# Substitutions in an antibody Fv designed against Immunity protein 50

The starting design is an antibody Fv modelled against Immunity protein 50 from Bacillales. Its heavy-chain loops lie along a helical stretch of the target, while its light chain covers the end of that stretch and nearby loops. The structures and binding effects described here may be plausible, but all are computed and none is measured.

Target sequence: MFVMNLEDVNLEMDKINAYLRRCLWMDFEFCMMSAGQIVLSGSIDQSNEYAIDIVFDQPYFVSTLFLWHTDTSKVFIELASEDEEIEFNKKYRTEIGNYIFKINVEYFDRPPIFIAAKKISCIILDENPFREQ

Starting design: VH: EVQLVQSGAEVKKPGSSVKVSCKASGYTSTVYVISWVRQAPGQGLEWMGVIYPFLDLTNYAQKFQGRVTITADESTSTAYMELSSLRSEDTAVYYCAREDLLSEKLETYWGQGTLVTVSS VL: NFMLTQPHSVSESPGKTVTISCTRSSGSIRRNYVQWYQQRPGSAPTTVIYENSKRPSGVPDRFSGSIDSSSNSASLTISGLKTEDEADYYCQSYDSSSLADVFGGGTKLTVL

Modelled complex:
């Protein structure tokens, strides 16, 4: 079972949150689901180009919208708290061994999006702002 | 609230190097950015480069590539900018600027500035 | 890489209103937040607007910021001008593709 180590998970989430924090606007959509992978894609305006993909490997559970606006002034993605994880696993009978990702939606009165998966990666579709020579 | 305190003014000879420090105090997080910006007498603000310490990643303005090195020591909450091969046109006030990227307010905090004078 | 262009100088009388523009040369002004800094002679810059339109604690509400997609620009508006507002003003944004901060050339505000 290929579970990404926690340090690398945190690094990918920090990349996502740092990238989004400096953007005025980001609309996300549930772009693709295939065997073993979920892709969320963000765009800045209503152009035909995505700015960022967030990829979850070996997804076990997903609760999401197909399209949402992100409040970029707040943390976009974080791991569920210990209390949230316990509540989540009881409610959905989920097995241990997955990270439970909580994705915050703009309107605070909406429930967050939850994704349980083994791995996460951030793909910047513009030139990668976090890699430069 | 974050406060940035920079090292004191320096007088340097052409061809030498200078290293300016920038120490943060107050509440800080590990997900932050430090930029270095200089201002020559009578001129505007000129961006020199940036460090993302949590990623161990730096990026420098092309003008300074090869002469500038930006580092951070997280144990002391201090960032450094070193500029080598100094010339008279490097005479300027050097500022550090900090943004805590996960803060509720993406507000830039400025150091007080460090005057570096390059003269024979 | 893009540039932010500001007028070199503006002047206005006490009590009046001034607007300083900041035009982005390529890519949308909406892509990244714009900050505005005030710099008085001999002093470090201080933030007067962040996240396009928000004021730090202690900045009077006569300072306001906005963006306009049609002109691809940001604006700093200072109403009820006071003599202490005489300073240089810089806009700043981000080039996410190159990890660069981008500064405008600065605008000298004279309060006559």
């Amino acid at each position: 079972m290929f579970v990404m180590n926690l340090e690398d998970v945190n690094l990918e989430m920090d990349k996502i949150n740092a990238y989004l924090r400096r953007c005025l606007w980001m609309d996300f959509e549930f772009c693709m689901m295939s065997a073993g992978q979920i892709v969320l894609s963000g765009s800045i305006d209503q152009s035909n180009e995505y700015a960022i993909d967030i990829v979850f490997d070996q997804p076990y559970f997903v609760s999401t919208l197909f399209l949402w606006h992100t409040d970029t002034s707040k943390v976009f993605i974080e791991l569920a708290s210990e209390d949230e994880e316990i509540e989540f696993n009881k409610k959905y009978r989920t097995e241990i061994g997955n990270y439970i990702f909580k994705i915050n939606v703009e309107y605070f009165d909406r429930p967050p999006i939850f994704i349980a998966a083994k791995k996460i990666s951030c793909i910047i579709l513009d030139e990668n702002p976090f890699r430069e020579q | 609230e974050v406060q940035l305190v920079q090292s004191g003014a320096e007088v340097k000879k052409p061809g030498s190097s200078v290293k300016v420090s920038c120490k943060a105090s107050g509440y800080t997080s590990t997900v932050y950015v430090i930029s270095w910006v200089r201002q020559a007498p009578g001129q505007g603000l000129e961006w020199m480069g940036v460090i993302y310490p949590f990623l161990d990643l730096t990026n420098y303005a092309q003008k300074f590539q090869g002469r500038v090195t930006i580092t951070a020591d997280e144990s002391t909450s201090t960032a450094y900018m070193e500029l080598s091969s100094l010339r008279s046109e490097d005479t300027a006030v050097y500022y550090c600027a900090r943004e805590d990227l996960l803060s509720e307010k993406l507000e830039t905090y400025w150091g007080q500035g460090t005057l570096v004078t390059v003269s024979s | 890489n893009f540039m932010l262009t500001q007028p070199h100088s503006v002047s206005e009388s006490p009590g009046k209103t001034v607007t300083i523009s900041c035009t982005r040369s390529s890519g949308s002004i909406r892509r990244n937040y714009v900050q505005w800094y005030q710099q008085r002679p001999g002093s470090a810059p201080t933030t007067v607007i962040y996240e396009n339109s928000k004021r730090p604690s202690g900045v009077p509400d006569r300072f306001s910021g906005s963006i306009d997609s049609s002109s691809n620009s940001a604006s700093l508006t200072i109403s009820g001008l006071k003599t202490e507002d005489e300073a240089d003003y810089y806009c700043q944004s981000y080039d996410s593709s190159s990890l660069a901060d981008v500064f405008g050339g600065g605008t000298k505000l004279t309060v006559l």

Binder residues carry H: or L: for the heavy or light chain, and target residues have no prefix. Numbering is sequential along each chain rather than following an antibody scheme.

Two target arginines sit at the centre. Arg22 forms a salt bridge with H:Glu99 and a hydrogen bond with H:Tyr52, and its backbone bonds to L:Asn32 and L:Tyr33. Arg21 pairs with L:Glu51 and hydrogen-bonds to the backbone of H:Ser103 and H:Glu104. H:Leu106 rests against both arginines.

## Trial 1

With H:p.Tyr52Arg/H:p.Leu102Phe/L:p.Arg31Lys, predicted binding is far weaker. Originally H:Tyr52 contacts Arg22 and Phe130, H:Leu102 touches Asn17, and L:Arg31 meets Ile44 and the Leu24 backbone. The variant cannot be placed reliably. A positive charge beside Arg22 could be repelled, but the three effects cannot be separated.

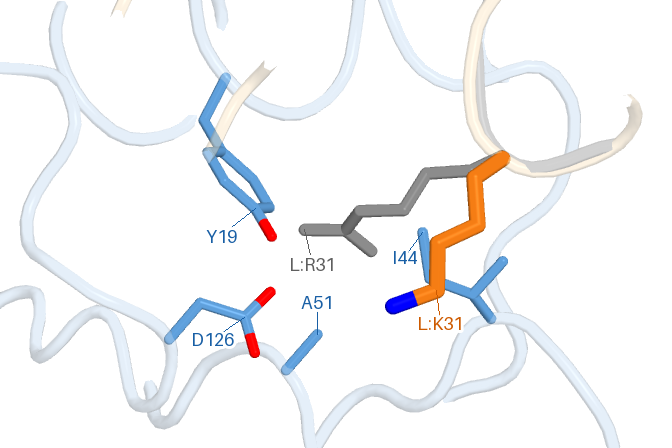
L:p.Arg31Lys overlaid on the parent pose near Tyr19, Ile44 and Asp126, with the old side chain gray, the new one orange and target residues blue. The close-ups each come from a single predicted structure, whose polar contacts are dashed; the text goes by what most predictions agree on, which may be fewer bonds.

## Trial 2

L:p.Tyr33Val comes out ahead in the prediction and becomes the parent sequence. In CDR-L1, the tyrosine lies against Arg22, Cys23 and Leu24 and hydrogen-bonds to Thr72. Valine keeps only the backbone-to-backbone bond with Arg22, which needs no ring. The reduced contacts do not explain the gain.

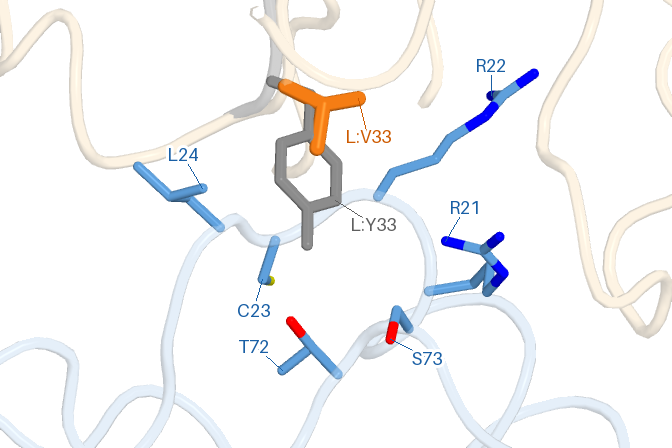
L:p.Tyr33Val beside Arg22, Cys23, Leu24 and Thr72.

## Trial 3

H:p.Leu55Phe is expected to hurt badly. This CDR-H2 leucine sits against Lys15 and Phe130 in the parent, and the variant has no dependable pose. Both side chains are hydrophobic, so the ring's size or shape may be the difficulty.

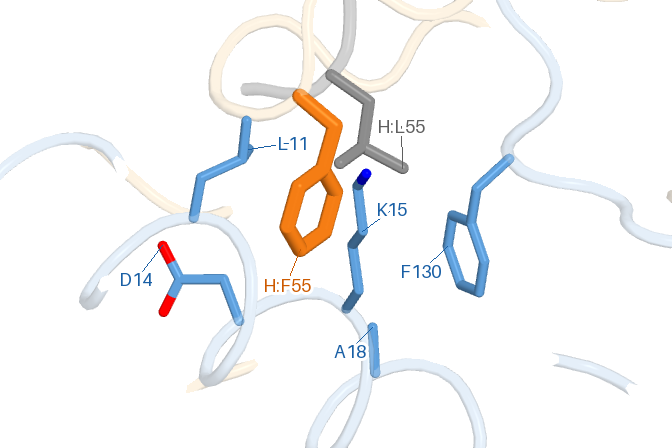
H:p.Leu55Phe overlaid on the parent pose near Leu11, Lys15 and Phe130.

## Trial 4

The combination H:p.Tyr52Arg/H:p.Leu106His/L:p.Arg30Met is far inferior by the score. It alters a hydrogen-bond partner of Arg22 and the residues lying against Arg21 and Leu24, respectively. The new contacts are uncertain. Arginine at H:52 is again a suspect, though it is not tested alone.

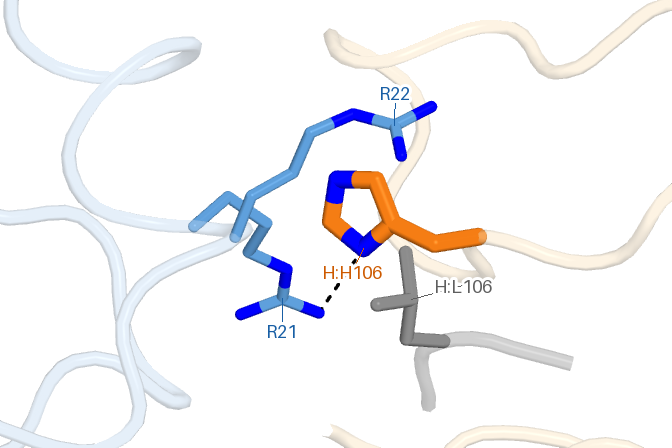
H:p.Leu106His beside Arg21 and Arg22.

## Trial 5

The H:p.Leu106Gln variant is expected to be a much weaker binder. The CDR-H3 leucine leans on Arg21, and with glutamine the model finds no convincing arrangement. Arginine has a hydrocarbon stem as well as a charged tip, and leucine probably covers it better than a polar amide does.

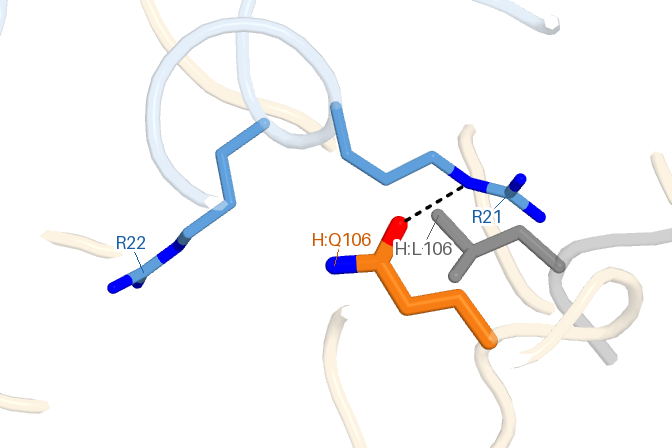
H:p.Leu106Gln next to Arg21 and Arg22.

## Trial 6

H:p.Leu106Tyr/L:p.Ser96Thr/L:p.Leu99Arg comes out far behind in the prediction. In the parent, H:Leu106 covers Arg21, L:Leu99 covers Pro129 and Phe130, and L:Ser96 only grazes the target. Replacing two leucines with larger, more polar residues may spoil both patches, but there is no reliable pose to check.

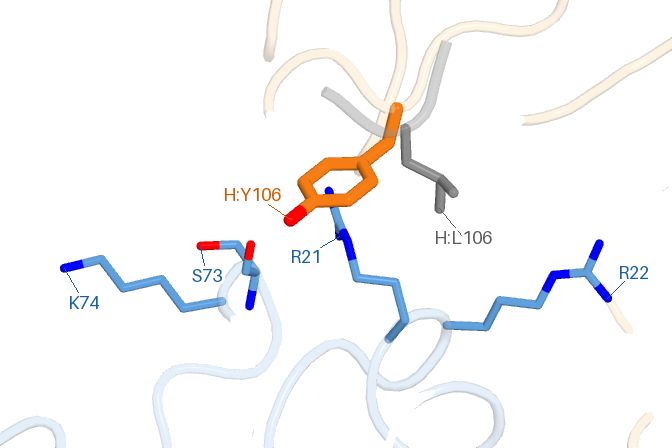
H:p.Leu106Tyr overlaid on the parent pose near Arg21, Arg22, Ser73 and Lys74.

## Trial 7

After L:p.Leu99Val, predicted binding is much weaker. The CDR-L3 leucine reaches the nonpolar rings of Pro129 and Phe130. Valine is a carbon shorter and may not span the gap, although its placement is unresolved.

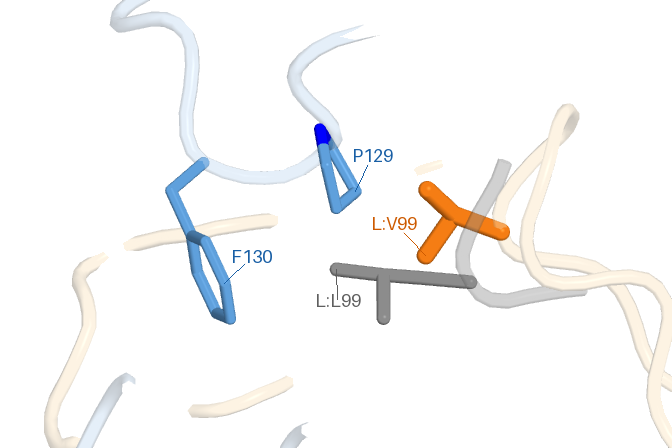
L:p.Leu99Val overlaid on the parent pose beside Pro129 and Phe130.

## Trial 8

Together, H:p.Tyr52Glu/L:p.Arg30Gln/L:p.Glu51Leu are expected to hurt severely. The original residues bond to Arg22, touch Leu24 and pair with Arg21, respectively. No trustworthy pose emerges. Leucine cannot make the L:Glu51 salt bridge, which is one possible cause among the three substitutions.

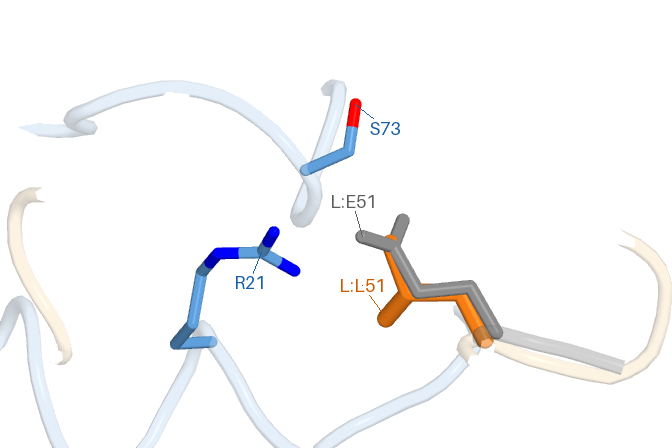
L:p.Glu51Leu overlaid on the parent pose near Arg21 and Ser73.

## Trial 9

L:p.Asn32Asp is inferior by the score. Asparagine hydrogen-bonds to the Arg22 backbone, whereas aspartate merely brushes Arg22, Cys23 and Leu24. L:Leu99 also loses contact with Phe130. The site probably needs a hydrogen-bond donor, which an amide supplies and a carboxylate does not.

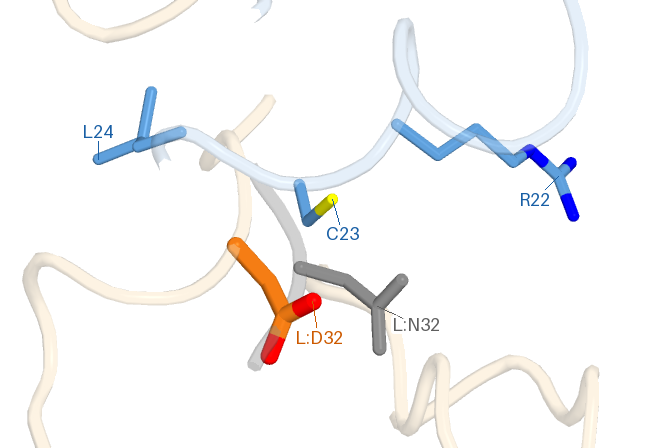
L:p.Asn32Asp beside Arg22, Cys23 and Leu24.

## Trial 10

H:p.Tyr52Phe/H:p.Leu102Ile/L:p.Leu99Ile gives far weaker predicted binding. Phenylalanine lacks the hydroxyl for bonding to Arg22, and the isoleucines move the branch points of side chains that meet Asn17 and the Pro129 and Phe130 patch. With the new geometry uncertain, none of these conservative substitutions can be singled out.

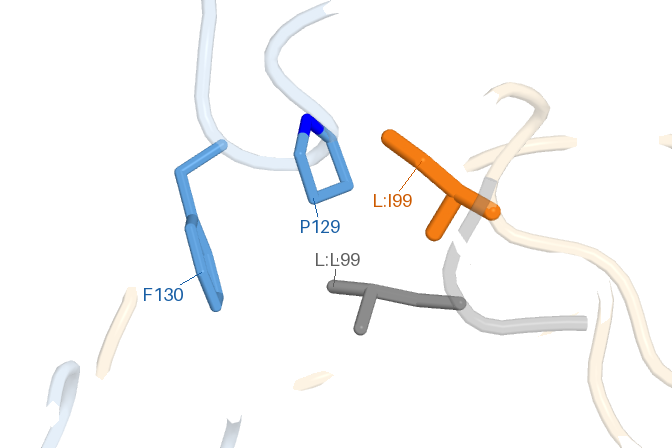
L:p.Leu99Ile next to Pro129 and Phe130.

## Trial 11

H:p.Val33Thr/H:p.Thr58Ile/L:p.Arg30Gly comes out about level in the prediction and is not carried forward. H:Thr33 turns a glancing contact with Arg22 into a hydrogen bond. Meanwhile, L:Gly30 gives up most of the Leu24 contact, H:Ile58 loses a faint touch on Gln133, and L:Leu99 leaves Phe130. The gain and losses may cancel.

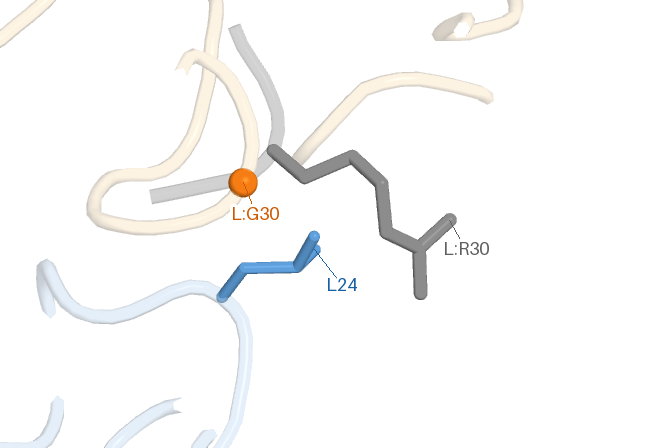
L:p.Arg30Gly beside Leu24.

## Trial 12

With H:p.Leu106Phe/L:p.Arg30Lys/L:p.Tyr94Ala, the Fv is expected to be a far weaker binder. The parent residues lie against Arg21, Leu24 and Arg22, respectively, and their replacements cannot be located with confidence. Disturbing the cover of both target arginines at once is a plausible cause.

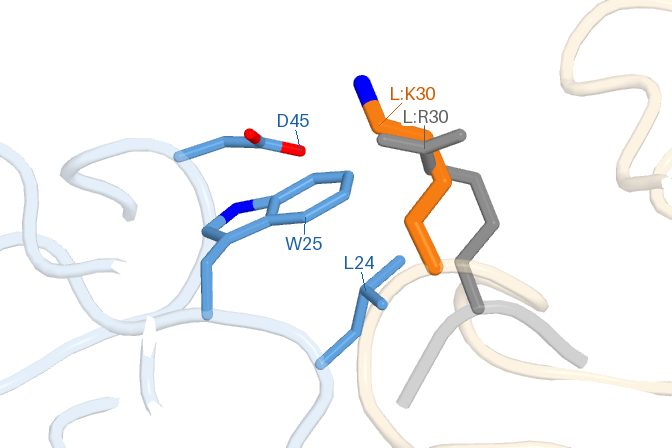
L:p.Arg30Lys near Leu24, Trp25 and Asp45.

## Trial 13

H:p.Val31Tyr/H:p.Leu101Phe/L:p.Leu99Tyr falls far behind in the prediction. Three aromatic rings replace aliphatic side chains that touch Asp14, Ala18 and the Pro129 and Phe130 patch. Crowding is possible, but the model offers no firm pose to show where.

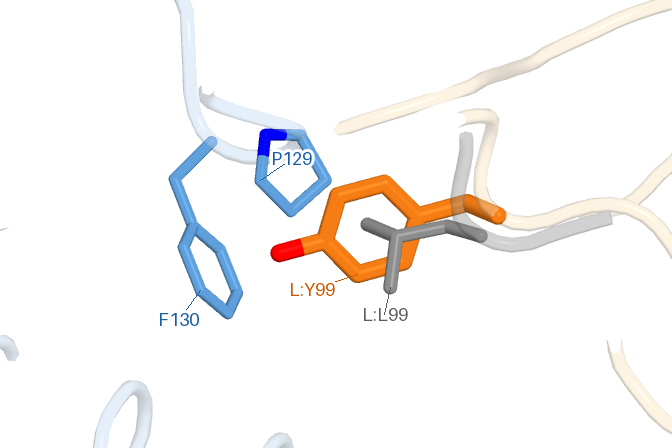
L:p.Leu99Tyr overlaid on the parent pose near Pro129 and Phe130.

## Trial 14

By the score, L:p.Asn32Leu is greatly inferior. Leucine is close to asparagine in size, but its side chain cannot bond to the Arg22 backbone. Although the pose is undetermined, this agrees with the aspartate result in suggesting that a donor matters here.

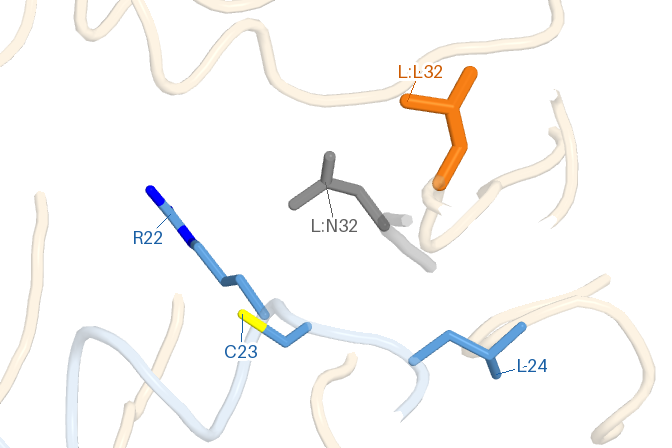
L:p.Asn32Leu overlaid on the parent pose beside Arg22, Cys23 and Leu24.

## Trial 15

L:p.Leu99Gln is expected to hurt a great deal. Glutamine has the length to reach Pro129 and Phe130 but brings a polar tip, and no credible pose results. Taken with valine, this suggests that the position needs both reach and hydrophobicity in this parent.

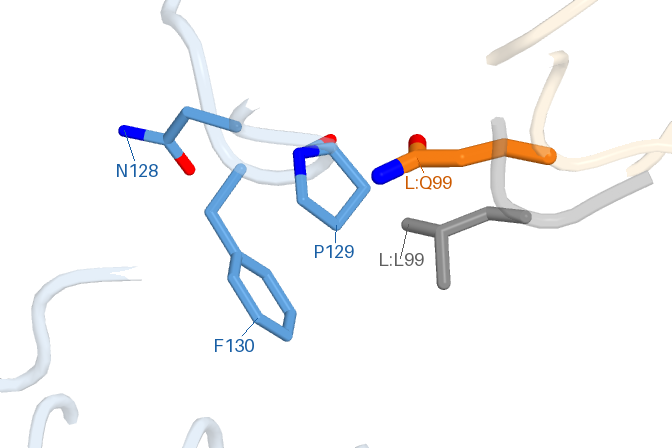
L:p.Leu99Gln overlaid on the parent pose near Asn128, Pro129 and Phe130.

## Trial 16

With H:p.Val31Phe/H:p.Thr58Ile/L:p.Val33Tyr, predicted binding is far stronger, and the variant becomes the parent sequence. In CDR-H1, H:Val31 touches only Asp14, whereas H:Phe31 spreads over Leu11, Asp14, Lys15 and Ala18. H:Ile58 drops the faint Gln133 contact and makes no steady new one. The restored L:Tyr33 rests on Leu24 and Ser73 instead of bonding to the Arg22 backbone.

The pose also shifts. H:Val33 and H:Tyr52 now press against Arg22, H:Phe54 trades Asp14 for Lys15, and H:Leu55 and H:Leu57 leave Phe130. The new ring's broad contact with the helix is an appealing explanation, but no variant isolates it.

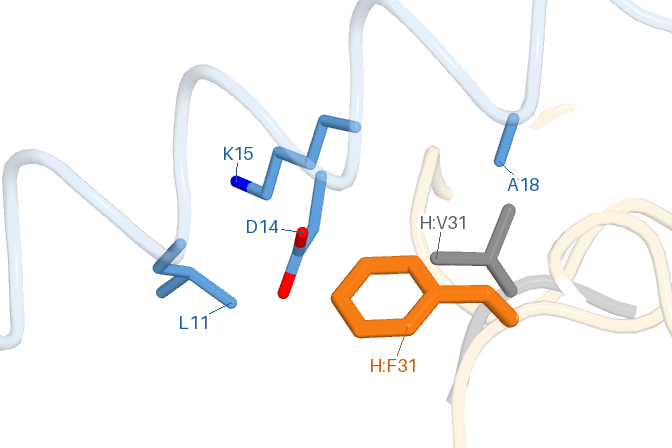
H:p.Val31Phe near Leu11, Asp14, Lys15 and Ala18, with the old binder overlaid on the new pose.

## What the target wants from a binder

The best design comes from trial 16 and is far ahead of the start in the prediction, with a moderately confident interface. Because L:Tyr33 is restored, its net substitutions are H:p.Val31Phe/H:p.Thr58Ile.

Final design: VH: EVQLVQSGAEVKKPGSSVKVSCKASGYTSTFYVISWVRQAPGQGLEWMGVIYPFLDLINYAQKFQGRVTITADESTSTAYMELSSLRSEDTAVYYCAREDLLSEKLETYWGQGTLVTVSS VL: NFMLTQPHSVSESPGKTVTISCTRSSGSIRRNYVQWYQQRPGSAPTTVIYENSKRPSGVPDRFSGSIDSSSNSASLTISGLKTEDEADYYCQSYDSSSLADVFGGGTKLTVL

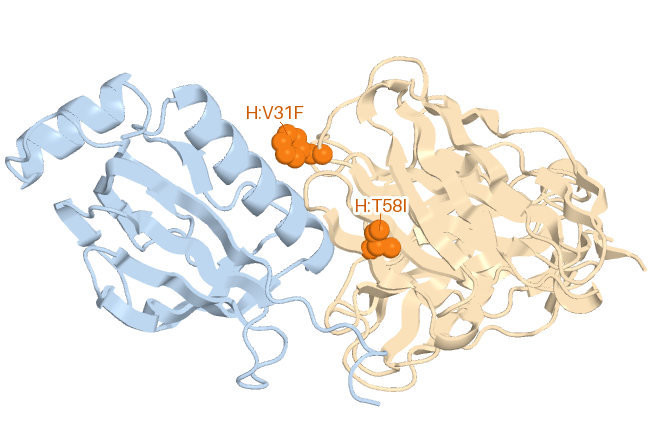
The final complex, with the target pale blue, the binder pale orange and the changed side chains H:Phe31 and H:Ile58 as orange spheres.

The predictions favor surrounding Arg21 and Arg22 with both acidic partners and nonpolar cover. In the final model, L:Glu51 pairs with Arg21, while H:Glu99 and L:Asp101 pair with Arg22. H:Leu106, H:Leu101, H:Tyr52 and L:Tyr94 supply the cover, and the amide of L:Asn32 bonds to the Arg22 backbone. Along the helix, the favored design places hydrophobic side chains, H:Phe31, H:Phe54 and H:Leu55, around Lys15.

The predictions argue against aspartate or leucine at L:32, glutamine at H:106, phenylalanine at H:55, and valine or glutamine at L:99. Those results precede the pose shift, after which L:Leu99 is no longer a main contact. Replacing H:Tyr52 or L:Glu51 also looks risky, although that evidence comes only from combined substitutions.